# Fitting a helical minibinder to an RHS repeat protein

The target, an RHS repeat protein from Myxococcota (possibly one domain of it), offers a surface built largely of strands, where aromatic and aliphatic side chains lie among charged and polar ones. A binder has to cover the greasy parts while finding partners for the polar groups it buries.

Target sequence: MTRYFEKFYNSDPMVEISADEASARDTYTIEDDVPMRRYRRFIDRELHTIIYAEWADPTEPLADFRRLASGVPGQIFSPVTRLPHGGCSWTCWYVNADGTVKKALEPEFAADGNFLRETLRGPEGTLITYTIYHYDRDGHLLELVTHAPDGTVLNTQDA

Starting binder, 74 residues: MFWIFKAAMKKFDKGPENLKEAYMGFSELIQEMPDDPEERLKLKELILKKAKETGQEVTPEFIKEVIKEFKAQK

A model of the two together, with the target as the first chain:
């Protein structure tokens, strides 16, 4: 059964809407395959992206995405991993419209919800860069430092 | 990415699942953004400049349109 949502982000929980309400909107999301945890996001009533939620391993959703060949990009999300320091992390695999993996990003958050680190990996999982977020003792972001895999600083940006 | 995400998240009490859900909403923009940190900074500056010039709110839709312009300049 198809379920309709107001949007896929910026809500907790995702706000479910009726099919009639979705038909009156330009932007909405549908869940069109429960076993695949597959969502389709529409913007201006056009399919914009396909999203697979809660996949620890991208293999199966990636095969499904390639089979559909919908002509739009896709994203595959892992479940939340809770970390020893009390924070959390997950992985998002970004897939080009042609079914090739573009990149993977692994954001990491502190227990207080502050963004700590973002790791960029290539299509096959090779570490490309990681970015560390530095805060003052009052919790204000000071700078972002991007590192090569060997730790060499590639870029520093003031907040 | 962080500044975009931070602006969106300030409206919500954030447990891990809520953070992920908000991040998922921005994932399509992240897919279109440049990977190069210098290009990301230039894009951020362009977004803020356009928002100031037009008086528009920085929404995901606004950002997407600026990204199209940014890429067209390349």
């Amino acid at each position: 059964m198809t379920r309709y949502f107001e949007k896929f982000y910026n809500s907790d929980p995702m706000v479910e809407i009726s099919a009639d309400e979705a038909s009156a909107r330009d932007t909405y999301t549908i869940e069109d395959d429960v076993p695949m945890r597959r969502y389709r996001r529409f913007i201006d009533r056009e399919l914009h992206t396909i999203i697979y939620a809660e996949w620890a391993d991208p293999t199966e959703p990636l095969a499904d995405f390639r089979r559909l060949a919908s002509g739009v990009p896709g994203q595959i999300f892992s479940p939340v991993t809770r970390l020893p320091h009390g924070g959390c992390s997950w992985t998002c695999w970004y897939v080009n419209a042609d079914g090739t993996v573009k990149k993977a990003l692994e954001p990491e958050f502190a227990a207080d919800g502050n963004f700590l680190r973002e790791t960029l990996r290539g299509p096959e999982g090779t570490l490309i860069t990681y970015t560390i977020y530095h805060y003052d003792r009052d919790g204000h972001l000071l700078e972002l430092v991007t590192h090569a895999p060997d730790g060499t600083v590639l870029n520093t940006q003031d907040a | 990415m962080f500044w975009i995400f931070k602006a969106a998240m300030k409206k919500f009490d954030k447990g891990p699942e809520n953070l992920k859900e908000a991040y998922m909403g921005f994932s399509e923009l992240i897919q279109e953004m440049p990977d190069d940190p210098e290009e990301r900074l230039k894009l951020k500056e362009l977004i803020l400049k356009k928002a100031k010039e037009t008086g528009q709110e920085v929404t995901p839709e606004f950002i997407k349109e600026v990204i199209k312009e940014f890429k067209a300049q390349k």

Each effect reported here rests on a model's assessment of the interface, so structures and outcomes alike are computed, not measured. Every variant is compared with the parent sequence, the best design so far. Mutations are all in the binder and carry forward only when the variant is predicted to beat its parent.

## 1. p.Leu19Ile+p.Ile30Ala

Problem: In helix 2, Leu19 rests on target Trp90 and Phe109, while Ile30 meets target Tyr94 and hydrogen-bonds through its backbone to target Lys103. How would affinity compare with p.Leu19Ile+p.Ile30Ala?

Solution: Predicted affinity is comparable. Both replacements keep those contacts, suggesting some latitude in hydrophobic shape and size here.

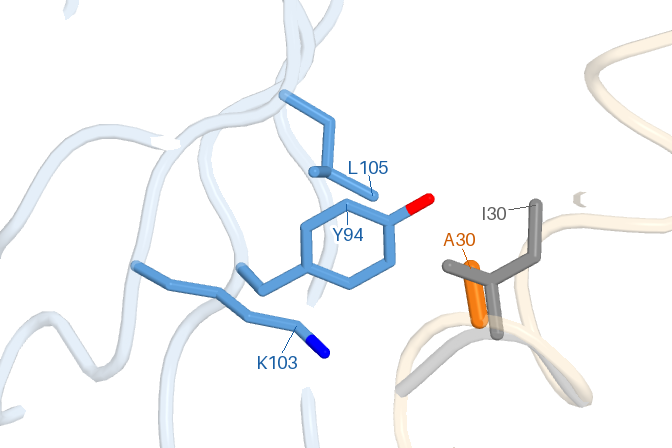
Mutation p.Ile30Ala near target Tyr94, Lys103 and Leu105, with the old side chain gray, the new one orange and target residues blue. Only one of the repeated predictions is pictured each time, with dashes for its possible hydrogen bonds; only those that persist from model to model count as bonds in the text.

## 2. p.Phe2Leu

Problem: Phe2, in helix 1, lies against target Phe115, Tyr133 and Leu141. Is p.Phe2Leu an order to regret?

Solution: Not really; modelled binding is about unchanged. Leucine loses Leu141 but still reaches both target rings, so an aliphatic group seems adequate.

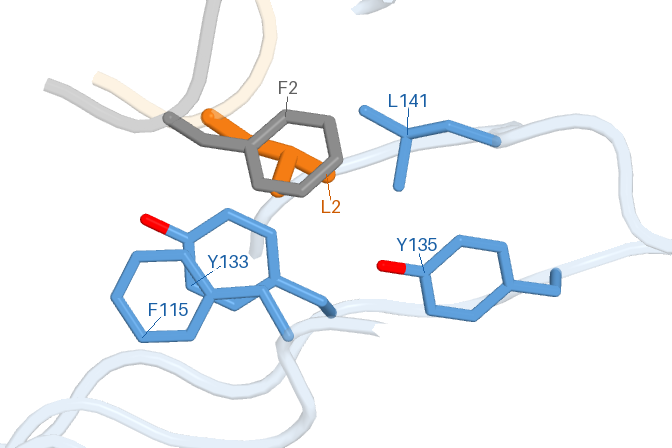
Mutation p.Phe2Leu with target Phe115, Tyr133 and Leu141.

## 3. p.Glu21Ser+p.Gln31Lys

Problem: In helix 2, Glu21 only grazes the target loop around Ser11. Gln31 contacts target Pro73 and Tyr94 and hydrogen-bonds with target Gln75, Val95 and Lys102, the last two through backbone atoms. Would p.Glu21Ser+p.Gln31Lys hurt binding?

Solution: Yes, it is predicted to hurt. The binder shifts, and both new residues merely brush the target. Losing the glutamine's hydrogen bonds is a plausible cause, though neither mutation is tested alone.

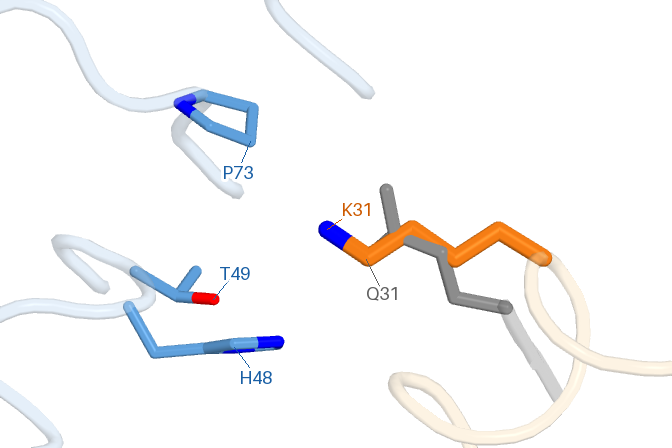
Mutation p.Gln31Lys near target His48, Thr49 and Pro73, with the old binder laid onto the new pose.

## 4. p.Leu41Tyr

Problem: Leu41, in helix 3, scarcely reaches target Gln157. Imagine the parent sequence with only p.Leu41Tyr: how does affinity compare?

Solution: Computed affinity stays roughly level. Tyrosine does settle against Gln157, but covering a polar residue near the target's terminus probably offers little.

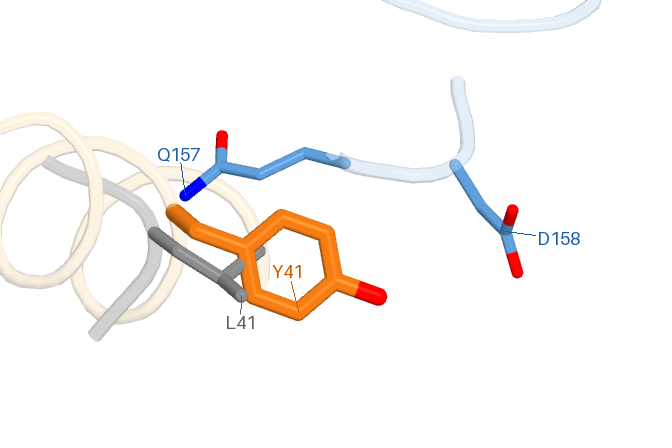
Mutation p.Leu41Tyr beside target Gln157 and Asp158.

## 5. p.Lys20Glu

Problem: Lys20, in helix 2, lies across target Phe77, Val80 and Trp90, forms a salt bridge with target Glu54 and hydrogen-bonds to the backbone of target Ser78. Would p.Lys20Glu be a regrettable choice?

Solution: Probably; predicted binding is far worse, and the model cannot place the binder reliably. Glutamate would bring negative charge toward Glu54 and cannot donate the hydrogen bond.

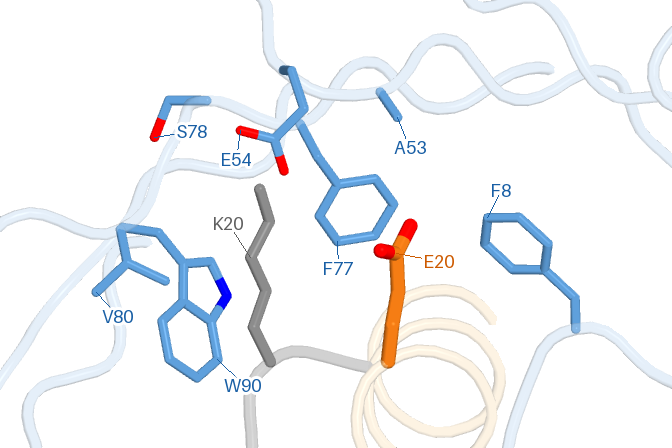
Mutation p.Lys20Glu laid onto the earlier pose, among target Glu54, Phe77, Ser78 and Trp90.

## 6. p.Met24Leu

Problem: Met24, in helix 2, touches target Phe8 and Phe77. Would p.Met24Leu weaken the binder's grip?

Solution: Yes, the model expects it to. Leucine keeps Phe77 and trades Phe8 for target Tyr9, but binder Lys20 and Tyr23 both lose Phe77. A branched side chain may crowd neighbors that flexible methionine accommodates.

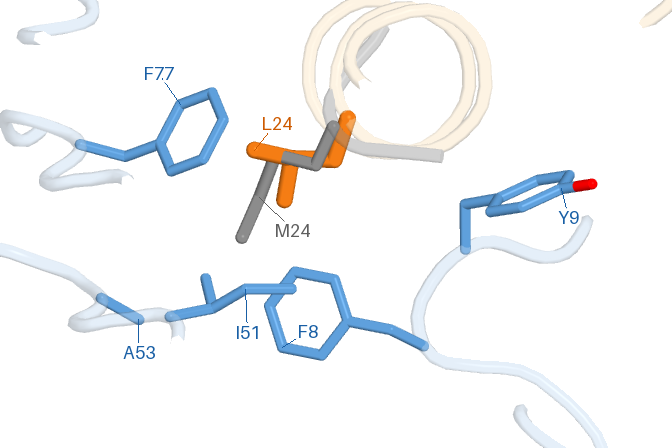
Mutation p.Met24Leu with target Phe8, Tyr9 and Phe77.

## 7. p.Glu28Asp+p.Asp35Met

Problem: Glu28, in helix 2, pairs with target Arg41 and leans on target His48. Loop residue Asp35 pairs with target Lys103 and touches target Leu120. Where would p.Glu28Asp+p.Asp35Met leave affinity?

Solution: About where it is, by prediction. Asp28 retains its salt bridge and adds hydrogen bonds to target Thr49 and Gln75. Met35 gives up the charge pair but lies against Lys103 and Leu120. Gains and losses may cancel.

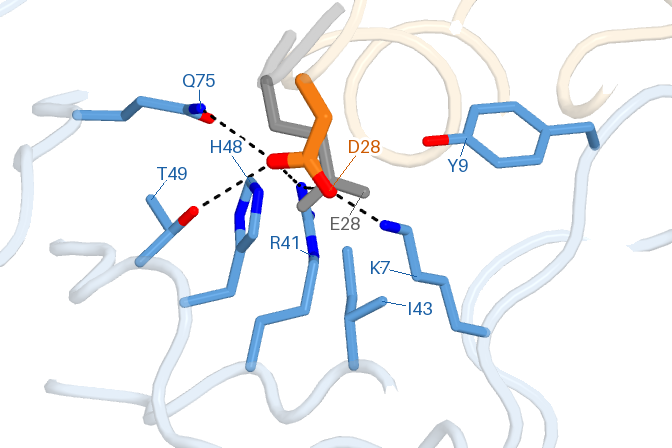
Mutation p.Glu28Asp with target Arg41, His48, Thr49 and Gln75.

## 8. p.Glu17Phe

Problem: Glu17, early in helix 2, touches target Val80 and forms a salt bridge with target Arg82. Is p.Glu17Phe something to regret ordering?

Solution: Probably; modelled binding gets worse. The ring finds no stable partner, and binder Pro16 also loses Arg82. The charge pair likely helps secure this end of the helix.

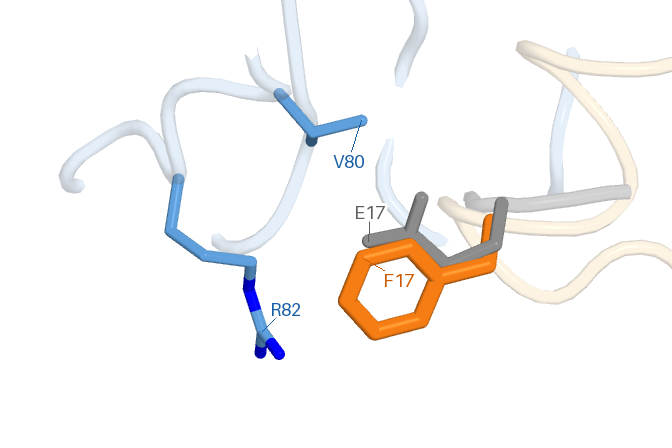
Mutation p.Glu17Phe near target Val80 and Arg82.

## 9. p.Pro16Val

Problem: Pro16 begins helix 2, nestled against target Val80, Arg82 and Cys88. Would p.Pro16Val harm binding?

Solution: Yes, the predicted harm is large, and no dependable bound arrangement emerges. Proline's rigid ring may both set the start of the helix and fit this spot in a way valine cannot.

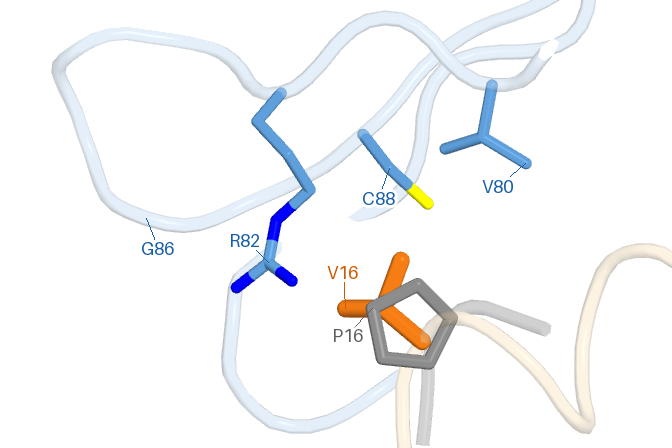
Mutation p.Pro16Val with target Val80, Arg82 and Cys88.

## 10. p.Tyr23Ile

Problem: Tyr23, midway along helix 2, contacts target Phe77, Trp90 and Pro107. How would a version carrying p.Tyr23Ile compare?

Solution: Its predicted affinity is far lower, and its placement is uncertain. Isoleucine is hydrophobic, but probably lacks the reach and flat face to span these three rings.

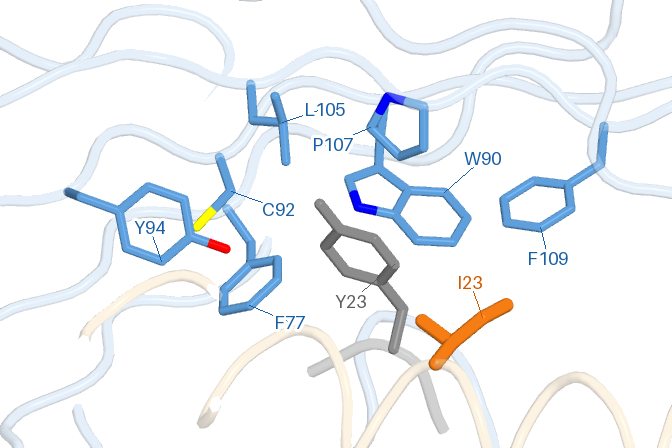
Mutation p.Tyr23Ile among target Phe77, Trp90 and Pro107.

## 11. p.Lys20Val

Problem: Lys20 stretches over target Phe77, Val80 and Trp90 to meet target Glu54 and Ser78. Would ordering p.Lys20Val bring regret?

Solution: Probably; computed binding is worse, without a trustworthy pose. Valine suits greasy neighbors, but seems too short to cover them and offers no side-chain hydrogen bond.

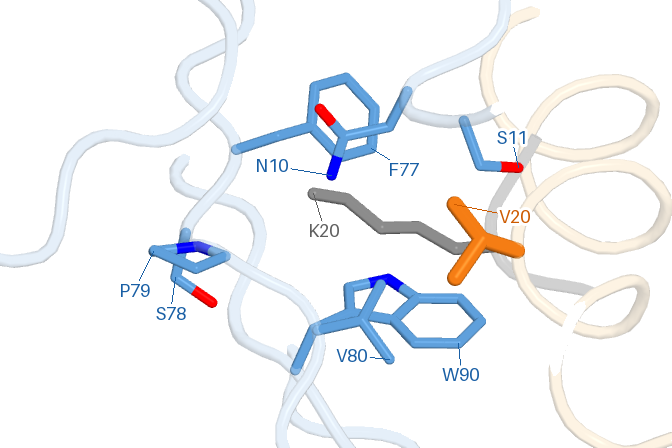
Mutation p.Lys20Val with target Phe77, Ser78, Val80 and Trp90.

## 12. p.Tyr23Arg

Problem: The ring of Tyr23 sits among target Phe77, Trp90 and Pro107. Would p.Tyr23Arg hurt how the binder sticks?

Solution: Yes, severely, according to the prediction, which settles on no convincing complex. Arginine has reach, but would likely bury a charge in a nonpolar patch better matched by an aromatic ring.

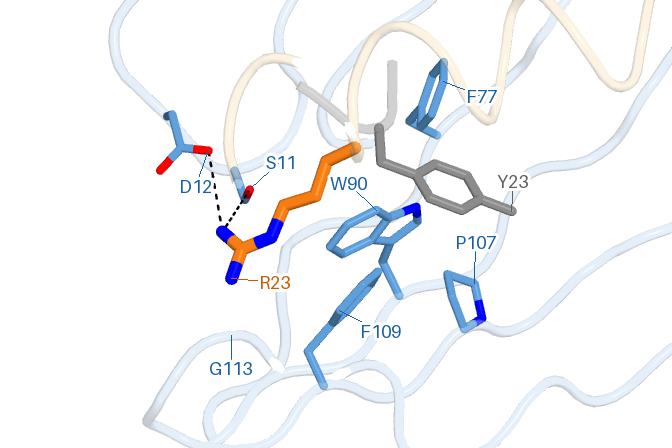
Mutation p.Tyr23Arg with target Phe77, Trp90, Pro107 and Phe109.

## 13. p.Gly25Tyr+p.Glu28Asp

Problem: In helix 2, Gly25 skims target Phe8 and Tyr9, and Glu28 engages target Arg41 and His48. Imagine p.Gly25Tyr+p.Glu28Asp: what happens to affinity?

Solution: It is predicted to stay much the same. Tyr25 lies against target Tyr9, while Asp28 keeps the salt bridge and hydrogen-bonds to target His48, Thr49 and Gln75. The contacts leave unexplained why these additions bring no gain.

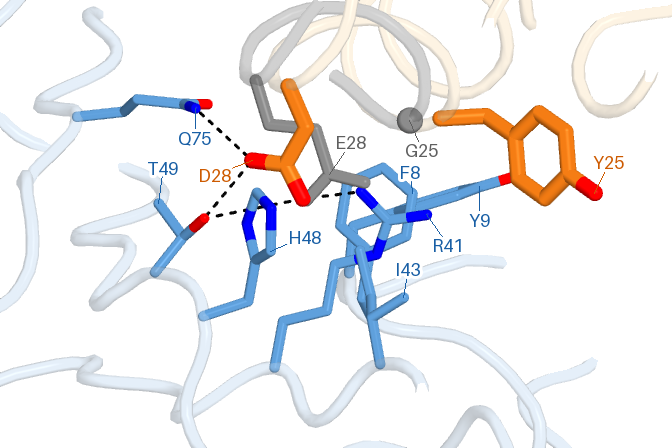
Mutations p.Gly25Tyr+p.Glu28Asp with target Tyr9, Arg41, His48 and Gln75.

## 14. p.Asp35Tyr

Problem: Asp35, in the loop after helix 2, forms a salt bridge with target Lys103 beside target Leu120. Is p.Asp35Tyr an order to regret?

Solution: Probably; expected binding falls steeply, and the docking becomes unreliable. Since methionine is tolerated here in variant 7, alongside p.Glu28Asp, the rigid bulk of tyrosine is a likelier cause than lost charge alone.

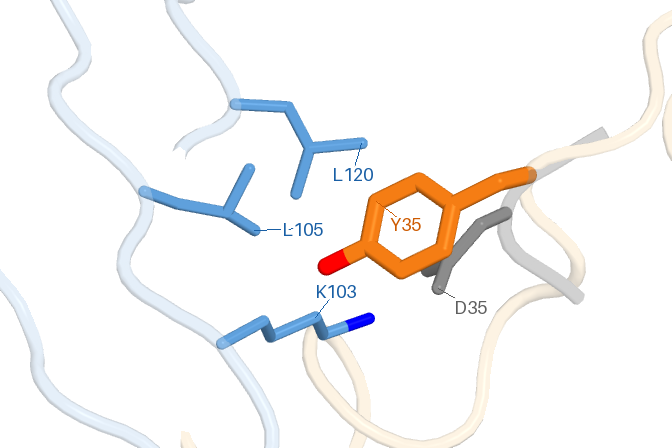
Mutation p.Asp35Tyr laid onto the earlier pose, near target Lys103, Leu105 and Leu120.

## 15. p.Leu19Tyr+p.Tyr23Leu

Problem: Leu19 touches target Trp90 and Phe109, and Tyr23, one turn away, touches target Phe77, Trp90 and Pro107. Would swapping them, p.Leu19Tyr+p.Tyr23Leu, damage binding?

Solution: Yes, predicted binding is much poorer, with no credible pose. The other replacements of Tyr23 suggest that losing its ring could suffice, though the contribution of Tyr19 is unknown.

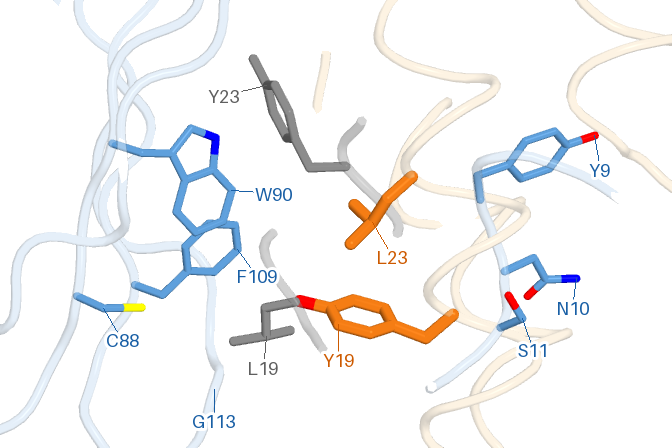
Mutations p.Leu19Tyr+p.Tyr23Leu laid onto the earlier pose, near target Cys88, Trp90 and Phe109.

## 16. p.Lys20Tyr

Problem: Lys20 combines nonpolar contact with target Phe77, Val80 and Trp90 and polar bonds to target Glu54 and Ser78. How would affinity compare with p.Lys20Tyr?

Solution: Predicted affinity is higher, and this variant becomes the parent sequence. Tyrosine covers the same nonpolar residues and hydrogen-bonds to the backbones of Glu54 and Ser78. Taken with glutamate and valine, this suggests that the position needs a long hydrophobic body tipped with a hydrogen-bond donor, and can do without positive charge.

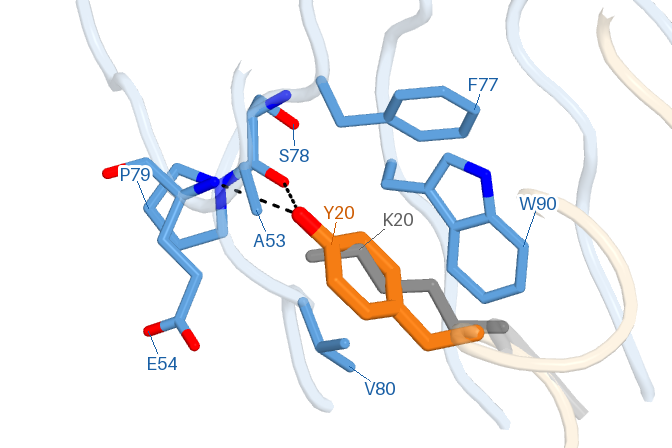
Mutation p.Lys20Tyr with target Glu54, Phe77, Ser78, Val80 and Trp90.

## 17. p.Gly15Asn+p.Lys64Arg

Problem: In the new parent sequence, loop residue Gly15 has no lasting target contact, and Lys64, in helix 4, only brushes target Ile43 and His48. Would p.Gly15Asn+p.Lys64Arg be regrettable?

Solution: No, it improves predicted binding, and both mutations join the parent sequence. Asn15 stays clear of the target, while neighboring binder Lys14 now touches target Asp112. Arg64 rests on Ile43, although near the like charge of target Arg41, which loses its salt bridge to binder Glu28. Asparagine might steady the start of helix 2, but the contacts do not clearly explain the gain, and neither mutation can be credited alone.

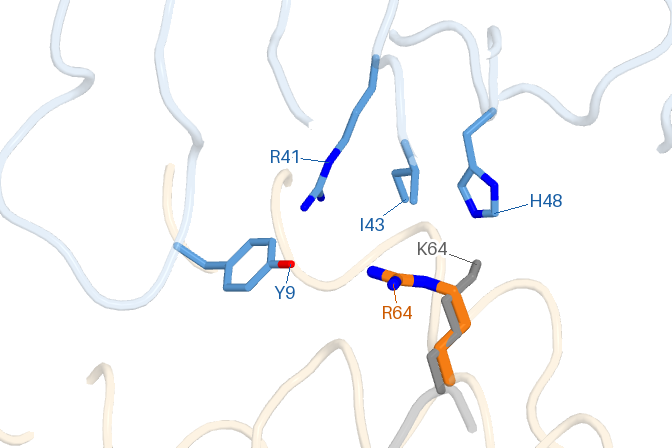
Mutation p.Lys64Arg with target Arg41, Ile43 and His48.

## 18. p.Met9Lys+p.Gln31Trp

Problem: Met9, in helix 1, makes no consistent target contact. Gln31 touches target Pro73 and Tyr94 and hydrogen-bonds with target Gln75, Val95 and Lys102. Would p.Met9Lys+p.Gln31Trp hurt binding?

Solution: Yes, it is predicted to hurt. Lys9 gains a hydrogen bond to target Asn114. Trp31 keeps the bond to Gln75 but only presses against Val95 and Lys102, and binder Ile30 loses its backbone bond to target Lys103. Bulk may substitute poorly for those bonds, though Lys9 could share responsibility.

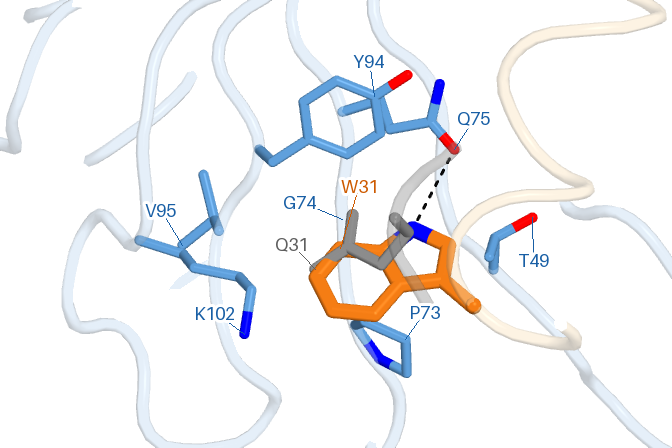
Mutation p.Gln31Trp with target Pro73, Gln75, Tyr94, Val95 and Lys102.

## What this target wants

The best design is variant 17, carrying p.Gly15Asn+p.Lys20Tyr+p.Lys64Arg. It is predicted to bind far better than the starting binder, through a confidently modelled interface.

Final sequence: MFWIFKAAMKKFDKNPENLYEAYMGFSELIQEMPDDPEERLKLKELILKKAKETGQEVTPEFIREVIKEFKAQK

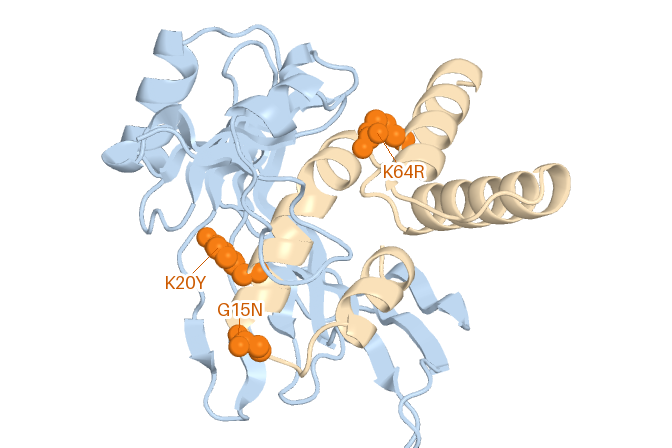
The final complex, with the target pale blue, the binder pale orange and side chains that differ from the start as orange spheres.

The predictions favor an interface carried by helix 2 over target Phe77 and Trp90. They prefer tyrosine at binder position 20, where it combines packing with backbone hydrogen bonds, an aromatic ring at 23 and flexible methionine at 24. Proline at 16 and glutamate at 17 appear to hold one end near target Arg82. Glutamine at 31 seems to hold the other, although its replacements are tested only in pairs. Asn15 and Arg64 are favored together.

There is apparent latitude at binder positions 2, 19, 25, 28, 30 and 41, but the changes tried there bring no predicted gain, even when they add contacts. The predictions argue against a short or acidic side chain at 20, an aliphatic or charged one at 23, branching at 24, and a bulky ring at 17 or 35.